# An antibody Fv against a bacterial STAS-like domain

The target is a bacterial STAS-like domain-containing protein, possibly a single domain of it. Its binding site spans helices, neighbouring loops and the C-terminus.

Target sequence: MITVHLVLPKDSSGIAGYQFGKGIYTEQVEPKYLNKSEELTIVFPDFIERVASSFVQGFFSILIEEIGYEEVKKRVNVKMKNNQLVTLFWDRLY

Starting Fv: VH: QVQLVQSGAEVKKPGASVKVSCKAFGYTSTSDRTHWVRQAPGQGLEWVGWIILFFGRTNYAQKFQGRVTMTRDTSISTAYMELSRLRSDDTAVYYCARKQYGDDFIDIWGQGTMVTVSS VL: DIQMTQSPSSVSASVGDRVTIACRASESVWIELNWYQQRPGKAPQLLIYAVSNLHSGVPSRFSGSGSGTDFTLTINSLQPEDFATYYCQQNDLSRVTFGGGTKLEIK

In silico complex, binder last:
């Protein structure tokens, strides 16, 4: 299992942007997630209370192209401030 | 350029149902969401819900739960909204509108379908 | 659900005027706030997304500002084609809410 703690700007409790999300993945996750058969856990800082659809979709764009939507849902776990945010996060992936 | 073309105007009696179609032309993606928004005469915009074309997953405004059903046929790039148990205050123009995957906004709107409910 | 309150509900202005329209959310929507223009008898059109970004083809006389709960749309040097109704819109938690609209009329 690979665990990545995202480093995000502290000046806002929210994040958005397709290219920003894609950049966070390529800079912080992709280098650590080389063996795509492993489970991946993404940990958001507790100060994040809002993640726009654009961010989620950009963040997973490369991984979805590589392994597909169903495998992302199976292998990737997301940890956020609370479980309601995690549910909303996954609802925003499409 | 993408266009959304809706079915024609409908006149219905109270208690009936109406089904409005929304066909996409040009560049389209099944990953997009199709929103439905209505506007009663002289009134503002009211969100009804959305459907994700690829999965058929929906989200309905609370006011319409139990009366609205959104479906799609991806083979003809068409979304549908059906509203049942119509009453006079359902008289409105019903718009479909697209939110492109990756965007946080609705950018393309259909021409609207007038639904009139009268006895 | 988040409630969006627009003010004023209508405004009368002349060509060349500067007009400001306010939108207030019942709780923070951060920057997930969009503006739409609807000309009489037409479908709405996107003007501004994420508070301040002009949609393609929108003239630079339109601008948006704000954050959190308080937002404004400004039209500098009003043109004849700008007489329309304007709506703010949020899409928090996958649900969408529109403001009540602001009708901009010629006087």
């Amino acid at each position: 299992m690979i665990t990545v703690h995202l480093v995000l700007p502290k000046d806002s409790s929210g994040i958005a942007g397709y290219q920003f999300g894609k950049g966070i993945y390529t800079e912080q996750v992709e280098p650590k997630y080389l063996n795509k058969s492993e489970e991946l856990t993404i940990v958001f800082p507790d100060f994040i209370e809002r993640v726009a659809s654009s961010f989620v979709q950009g963040f997973f764009s490369i991984l979805i192209e590589e392994i597909g939507y169903e495998e992302v849902k199976k292998r990737v776990n997301v940890k956020m401030k609370n479980n309601q945010l995690v549910t909303l996060f996954w609802d925003r992936l499409y | 350029q993408v266009q959304l073309v809706q079915s024609g105007a409908e006149v219905k009696k109270p208690g009936a149902s109406v089904k409005v179609s929304c066909k996409a032309f040009g560049y389209t993606s099944t990953s997009d969401r199709t929103h439905w928004v209505r506007q009663a005469p002289g009134q503002g915009l009211e969100w009804v819900g959305w459907i994700i074309l690829f999965f058929g997953r929906t989200n309905y405004a609370q006011k319409f739960q139990g009366r609205v059903t959104m479906t799609r046929d991806t083979s003809i790039s068409t979304a549908y909204m059906e509203l049942s148990r119509l009453r006079s205050d359902d008289t409105a123009v019903y718009y479909c509108a697209r939110k492109q995957y990756g965007d946080d906004f609705i950018d393309i709107w259909g021409q609207g379908t007038m639904v009139t409910v009268s006895s | 659900d988040i409630q969006m309150t627009q003010s004023p509900s209508s405004v009368s202005a002349s060509v060349g005027d500067r007009v400001t329209i306010a939108c207030r959310a019942s709780e923070s929507v951060w920057i997930e706030l969009n503006w739409y223009q609807q000309r009489p008898g037409k479908a709405p059109q996107l003007l501004i997304y994420a508070v301040s970004n002009l949609h393609s083809g929108v003239p630079s006389r339109f601008s948006g500002s704000g954050s959190g709960t308080d937002f404004t749309l400004t039209i500098n040097s009003l043109q004849p084609e700008d007489f329309a109704t304007y709506y703010c819109q949020q899409n928090d938690l996958s649900r969408v809410t529109f403001g009540g609209g602001t009708k901009l009329e010629i006087k």

Structures and changes in binding alike come from computation, with nothing measured. Numbering is sequential along each chain and follows no antibody scheme. Binder residues are marked heavy or light, and unmarked residues belong to the target.

At the start, the heavy chain meets Tyr69, Asp91, Leu93 and the terminal Tyr94, along with Ser53, Ser54 and Gln57. The light chain covers the loop from Ser12 to Ala16, plus Arg50, Leu88 and Arg92. Each step edits the reference, meaning the best design so far, and is compared with it.

## Around Arg50 and Gln57

Step 1 combines heavy Y101R with light S28R, N91G and L93I. Heavy Tyr101 lies against Gln57 and Tyr94 and hydrogen-bonds to the target's Leu93 backbone. Light Ser28 bonds to Arg50 through its backbone, light Asn91 grazes Arg92, and light Leu93 rests on Leu88.

This binder should bind less avidly than the reference. It has no reliable pose, so its contacts are unknown. An arginine placed near Arg50 may be repelled, but no edit is isolated.

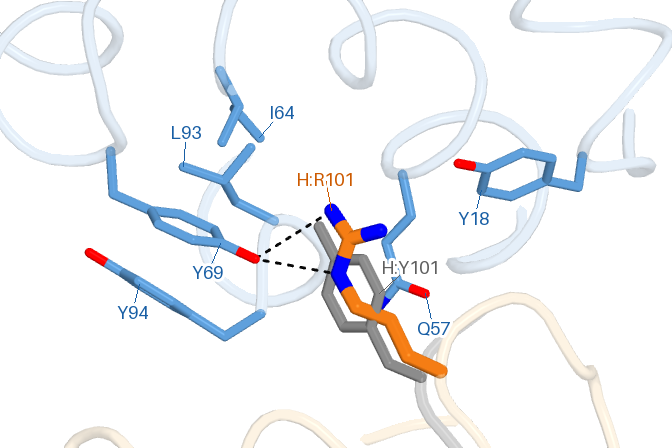
Heavy Y101R near Gln57, Leu93 and Tyr94, with the old side chain gray, the new one orange and target residues blue. Each close-up shows one of several predicted models, with close polar atoms joined by dashes; the text counts only contacts that most of the models share.

Step 2 makes light D92Y, replacing an aspartate that forms a salt bridge with Arg50. The variant shows a predicted loss of affinity. Its placement is uncertain, but the likely cost is the missing negative charge beside the target's arginines.

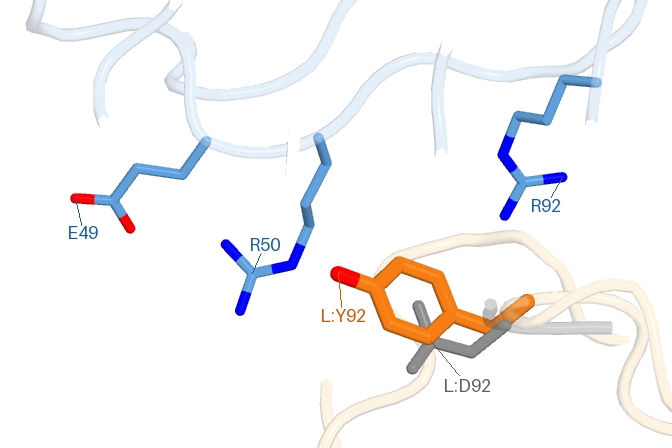
Light D92Y beside Glu49, Arg50 and Arg92.

Step 3 joins heavy F55R and Y101N to light S28K and W30Q. Heavy Phe55 sits against Tyr69 and Tyr94, heavy Tyr101 against Gln57 and Tyr94, and light Ser28 bonds to Arg50. Light Trp30 covers Gly14, Ile15, Ala16 and Arg50 and hydrogen-bonds to Ser12.

The predicted call is far worse, with no dependable pose. Trading three aromatic side chains for polar ones probably gives up much of the buried surface.

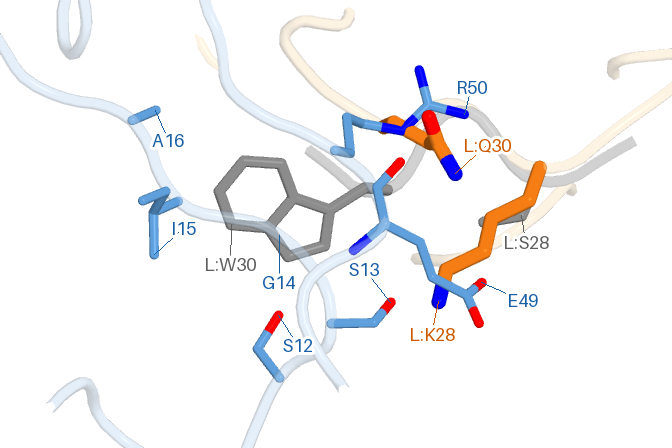
Light W30Q and S28K near Ser12 to Ala16 and Arg50, overlaid on the reference pose.

Step 4 makes heavy R57L with light E32N, D92T and S94T. Heavy Arg57 bonds to the Asp91 backbone, and light Ser94 brushes Asp91 and Arg92. Light Glu32 pairs with Arg50 and Arg92, and light Asp92 with Arg50.

This binder should bind far less avidly than the reference, and it cannot be placed with confidence. Losing the light Asp92 charge is a plausible contributor, as in step 2, though the other edits may share the cost.

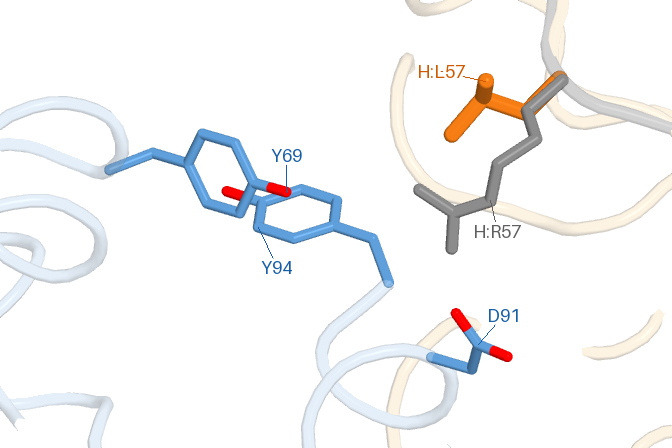
Heavy R57L near Tyr69, Asp91 and Tyr94, overlaid on the reference pose.

Step 5 tries heavy G102V, at a glycine whose backbone hydrogen-bonds to Gln57. The result is a predicted affinity loss, so the starting design remains the reference. No clear pose emerges, but a branched side chain may crowd this spot or disfavor a loop shape that glycine allows.

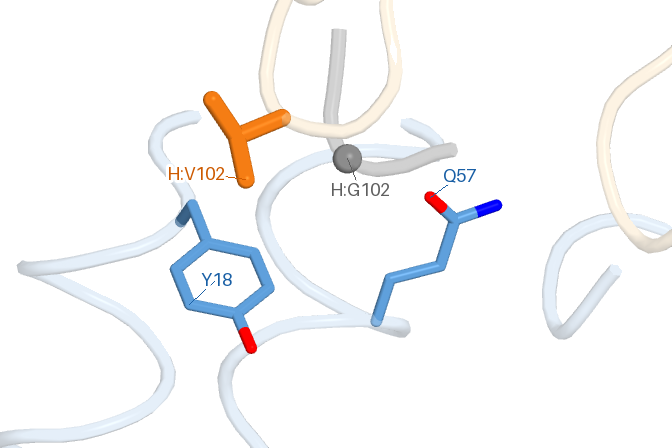
Heavy G102V near Tyr18 and Gln57, overlaid on the reference pose.

## The heavy-chain loops

Step 6 brings heavy S31K, I52L, F54L and Y101F. Heavy Ser31 and heavy Ile52 both touch Tyr94, while heavy Phe54 has no lasting contact. Heavy Tyr101 meets Gln57, Tyr94 and the target's Leu93 backbone.

The predicted call is better, and all four edits carry forward. Heavy Lys31 forms a salt bridge with Glu65, and heavy Phe101 gives up the backbone bond and lies against Tyr18 and Gln57. Heavy Leu52 still touches Tyr94, and heavy Leu54 has no steady partner. The new charge pair and the repacked ring could both help, but their shares cannot be separated.

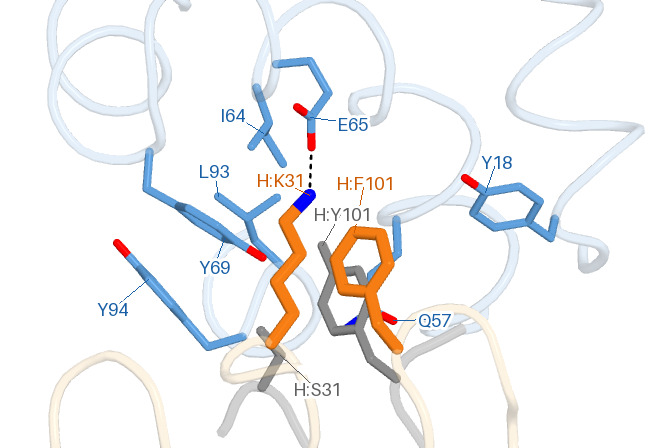
Heavy Y101F and S31K among Tyr18, Gln57, Glu65, Tyr69 and Tyr94.

Step 7 pairs heavy R33I with heavy D104Y. Heavy Arg33 bonds to the Tyr94 backbone. Heavy Asp104 nestles against Ser54, hydrogen-bonding to its side chain and to the backbones of Ser53 and Ser54.

This binder should bind far less avidly than the reference, and its pose is unresolved. The serines begin a helix, where exposed backbone NH groups suit a small carboxylate. Tyrosine probably cannot cap the helix that way, and an isoleucine side chain cannot bond to Tyr94.

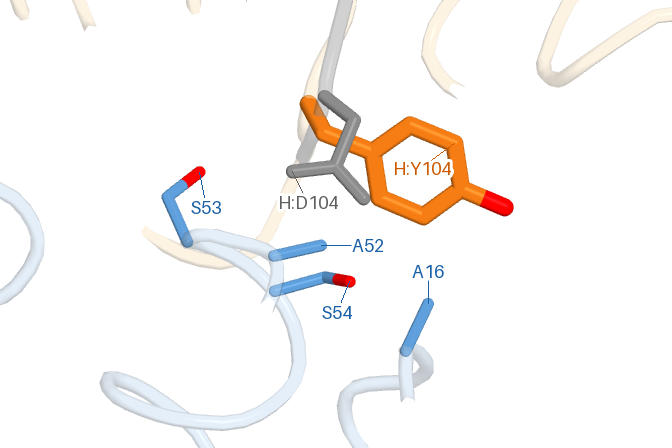
Heavy D104Y near Ala52, Ser53 and Ser54, overlaid on the reference pose.

Step 8 makes heavy L53P, at a CDR-H2 leucine with no persistent target contact. The variant shows a predicted affinity gain and becomes the reference. Proline makes no steady contact either, so the contacts do not explain the gain. Its restricted backbone might hold the loop in a useful shape.

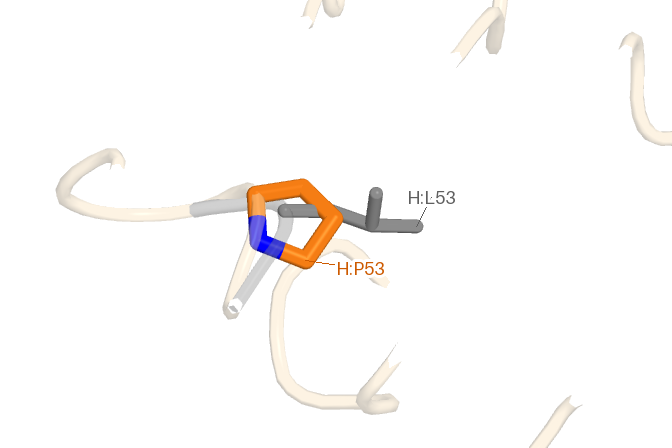
Heavy L53P, with no target residue near enough to draw.

## The light-chain loops and CDR-H3

Step 9 makes light S28Q and L93V. Light Ser28 now only skims Arg50, while light Leu93 rests on Leu88. The predicted call is far worse.

Light Gln28 still skims Arg50, but light Val93 leaves Leu88 and just reaches Arg92. Elsewhere, light Ile31 gains contact with Ala16, light Glu32 trades its Arg50 salt bridge for a bond to the Ser53 backbone, and heavy Lys99 loses a hydrogen bond to Gln57. Valine may be too short for Leu88, though either edit could drive the rearrangement.

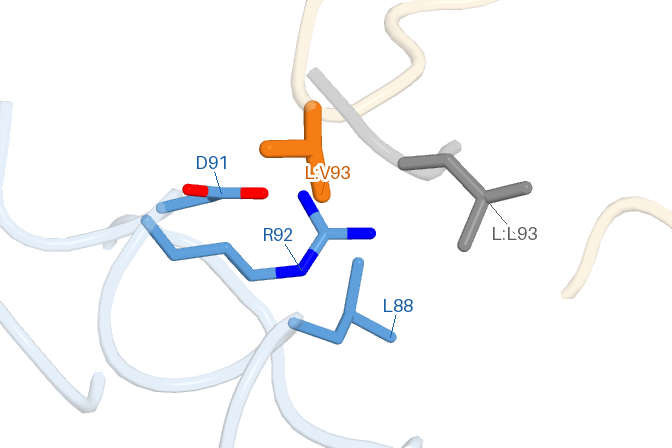
Light L93V beside Leu88, Asp91 and Arg92.

Step 10 combines heavy K31N and D104Y with light V29Y and E32L. Heavy Lys31 pairs with Glu65 and leans on Tyr69, and heavy Asp104 bonds to Ser54. Light Val29 grazes Arg50, and light Glu32 bridges Arg50 and Arg92.

This binder should bind far less avidly than the reference, and it yields no trustworthy pose. Heavy D104Y is shared with step 7, which makes it a suspect without isolating it.

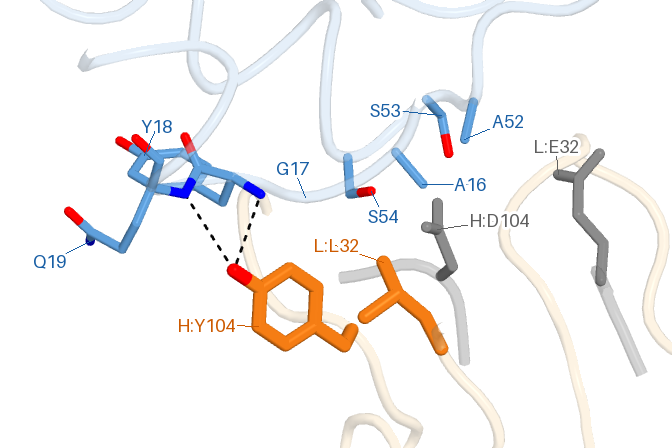
Heavy D104Y and light E32L near Ala16, Tyr18, Ala52, Ser53 and Ser54.

Step 11 makes heavy G102N with light V29W, W30E and L93E. Heavy Gly102 bonds to Gln57, light Val29 brushes Arg50, light Trp30 covers Gly14 to Ala16 and Arg50, and light Leu93 meets Leu88. The variant shows a predicted affinity loss.

The pose shifts. Heavy Asn102 touches Tyr18, light Trp29 lies on Gly14 and Arg50 with a backbone bond to the latter, and light Glu93 pairs with Arg92. Light Glu30 hardly reaches Arg50. Heavy Lys31 and heavy Leu54 move from Tyr69 to Tyr94, the Glu65 salt bridge breaks, and heavy Arg57 bonds to the Asp91 backbone. The new contacts apparently do not repay those lost.

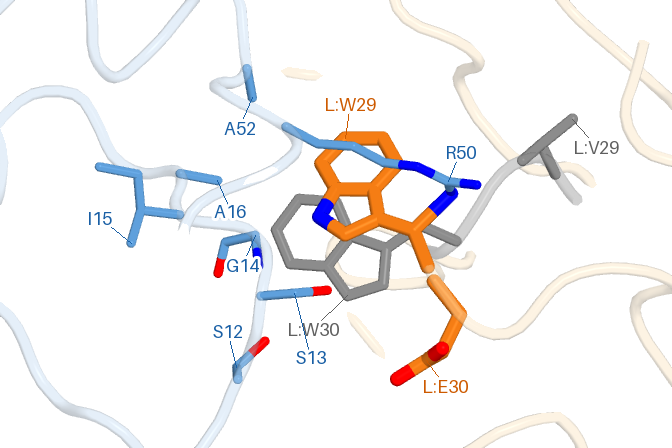
Light W30E and V29W near Ser12 to Ala16, Arg50 and Ala52.

Step 12 tries light D92E, lengthening the acid that pairs with Arg50 and Arg92. The predicted call is worse. Glutamate keeps those salt bridges, but light Glu32 loses its bridge to Arg50 and heavy Lys99 its bond to Gln57. The extra methylene seems to disturb the surrounding geometry, so charge alone is not enough here.

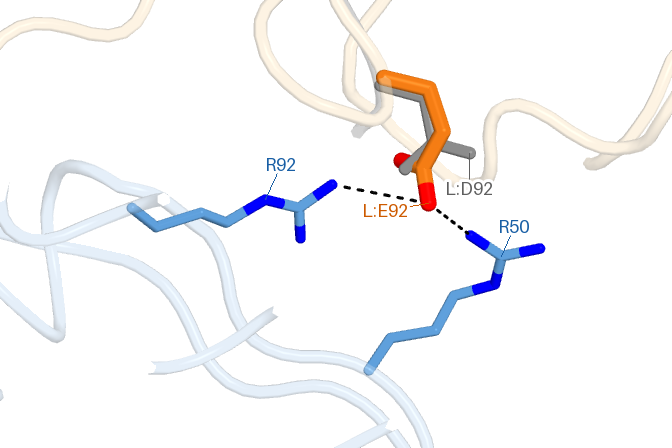
Light D92E beside Arg50 and Arg92.

## From Tyr94 to Ala52

Step 13 makes heavy R33Q, at the arginine that hydrogen-bonds to the Tyr94 backbone. This binder should bind more avidly than the reference, and the edit is kept. Glutamine bonds to the same backbone, so the contacts leave the gain unexplained. A shorter, neutral donor may be less costly to bury.

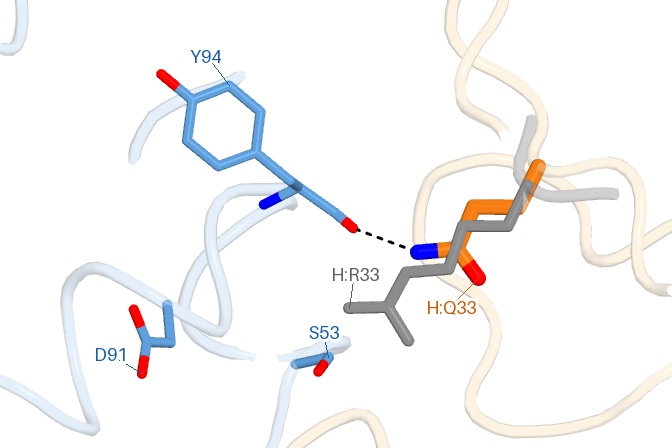
Heavy R33Q near Ser53, Asp91 and Tyr94.

Step 14 pairs light E32L with light R95P. Light Glu32 forms salt bridges with Arg50 and Arg92, while light Arg95 has no stable target contact. The result is a predicted affinity gain, and both edits enter the reference.

Light Leu32 settles against Ala52. Light Asp92, still paired with both arginines, adds packing against Arg50 and a bond from its backbone to Arg92. One well-placed acid may suffice here, freeing light position 32 for hydrophobic contact, although the proline may also help by shaping CDR-L3. Light E32L also appears in step 10, a reminder that a combined loss does not condemn every edit in it.

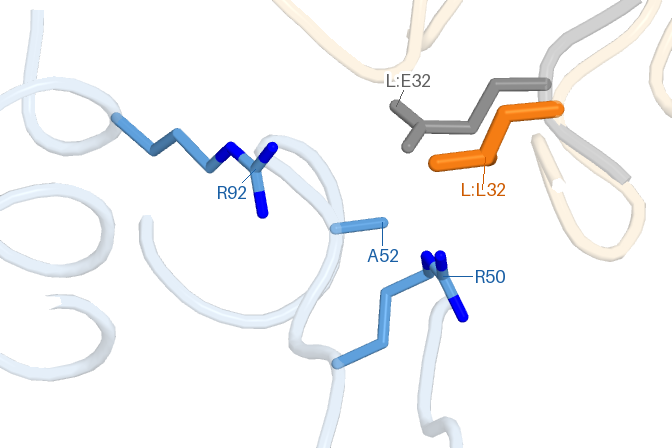
Light E32L among Arg50, Ala52 and Arg92.

Step 15 combines heavy G102T and D104R with light V29E and D92E. Heavy Gly102 bonds to Gln57, and heavy Asp104 to Ser53 and Ser54. Light Val29 skims Arg50, and light Asp92 engages Arg50 and Arg92.

The predicted call is far worse, without a reliable pose. A positive charge probably suits the start of the Ser53 helix poorly, and light D92E is already unfavorable alone in step 12.

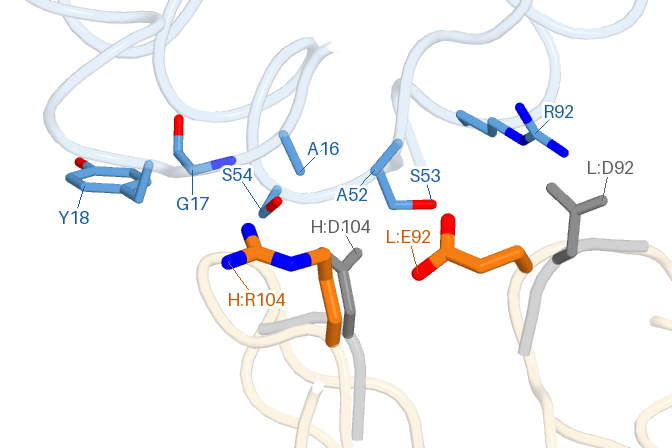
Light D92E and heavy D104R near Ala52, Ser53, Ser54 and Arg92, overlaid on the reference pose.

Step 16 makes heavy K31G, L52I and F101Y with light D92E. Heavy Lys31 contacts Glu65 and Tyr69, heavy Leu52 touches Tyr94, heavy Phe101 lies on Tyr18 and Gln57, and light Asp92 holds Arg50 and Arg92. This binder should bind less avidly than the reference.

Heavy Gly31 only grazes Tyr94, heavy Ile52 stays against it, and heavy Tyr101 resumes its starting contacts. Light Glu92 lacks the Arg92 salt bridge and the Arg50 packing. Heavy Gln33 loses its Tyr94 bond, heavy Leu54 leaves Tyr69, and heavy Arg57 swaps Tyr94 packing for bonds to the Asp91 and Tyr94 backbones. Undoing much of step 6 may contribute, but light D92E could account for the loss by itself.

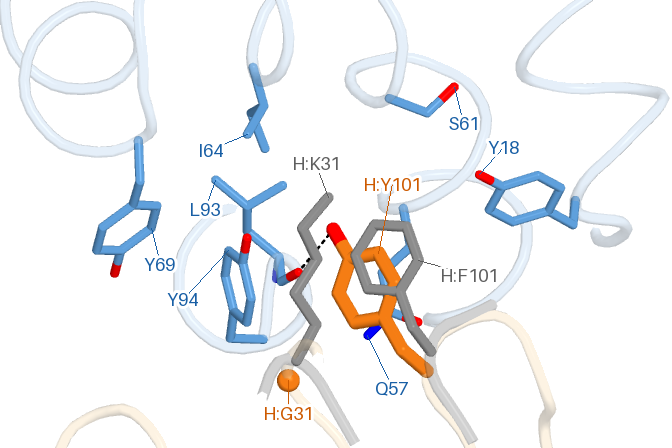
Heavy F101Y and K31G among Tyr18, Gln57, Tyr69 and Tyr94.

## The whole interface

The best design is the reference set in step 14, predicted to bind far better than the start. It carries heavy S31K, R33Q, I52L, L53P, F54L and Y101F with light E32L and R95P, and its interface is modelled with confidence.

Final Fv: VH: QVQLVQSGAEVKKPGASVKVSCKAFGYTSTKDQTHWVRQAPGQGLEWVGWILPLFGRTNYAQKFQGRVTMTRDTSISTAYMELSRLRSDDTAVYYCARKQFGDDFIDIWGQGTMVTVSS VL: DIQMTQSPSSVSASVGDRVTIACRASESVWILLNWYQQRPGKAPQLLIYAVSNLHSGVPSRFSGSGSGTDFTLTINSLQPEDFATYYCQQNDLSPVTFGGGTKLEIK

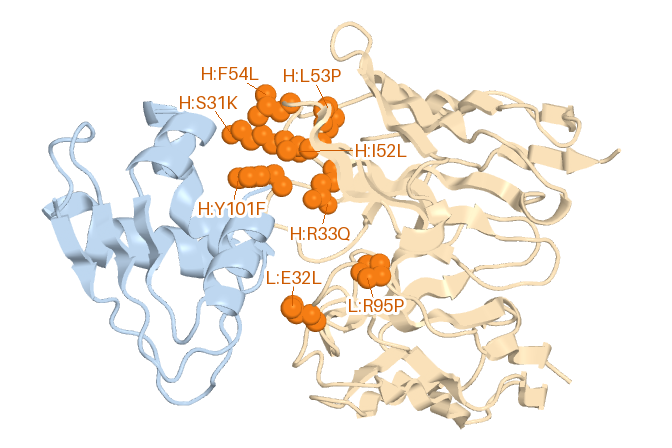
The final complex, with the target pale blue, the binder pale orange and side chains that differ from the start as orange spheres.

On the heavy side, the predictions favor hydrophobic cover for Tyr69 and Tyr94 from heavy positions 52, 54 and 55, with heavy Arg57 alongside. They favor a neutral donor at heavy 33 and proline at heavy 53. Lysine at heavy 31, facing Glu65, and phenylalanine at heavy 101, against Tyr18 and Gln57, are supported as part of a group. Heavy 102 is best left as glycine, and heavy 104 probably as an aspartate capping Ser53 and Ser54.

On the light side, they favor aspartate at light 92 for Arg50 and Arg92. Combined edits point to tryptophan at light 30 over the Gly14 loop, leucine at light 93 for Leu88, and leucine at light 32 for Ala52 together with proline at light 95.

The predictions argue against lengthening or neutralizing light Asp92 and adding a side chain at heavy 102. With less certainty, they also disfavor bulky or positive residues at heavy 104 and polar replacements for the aromatic contacts.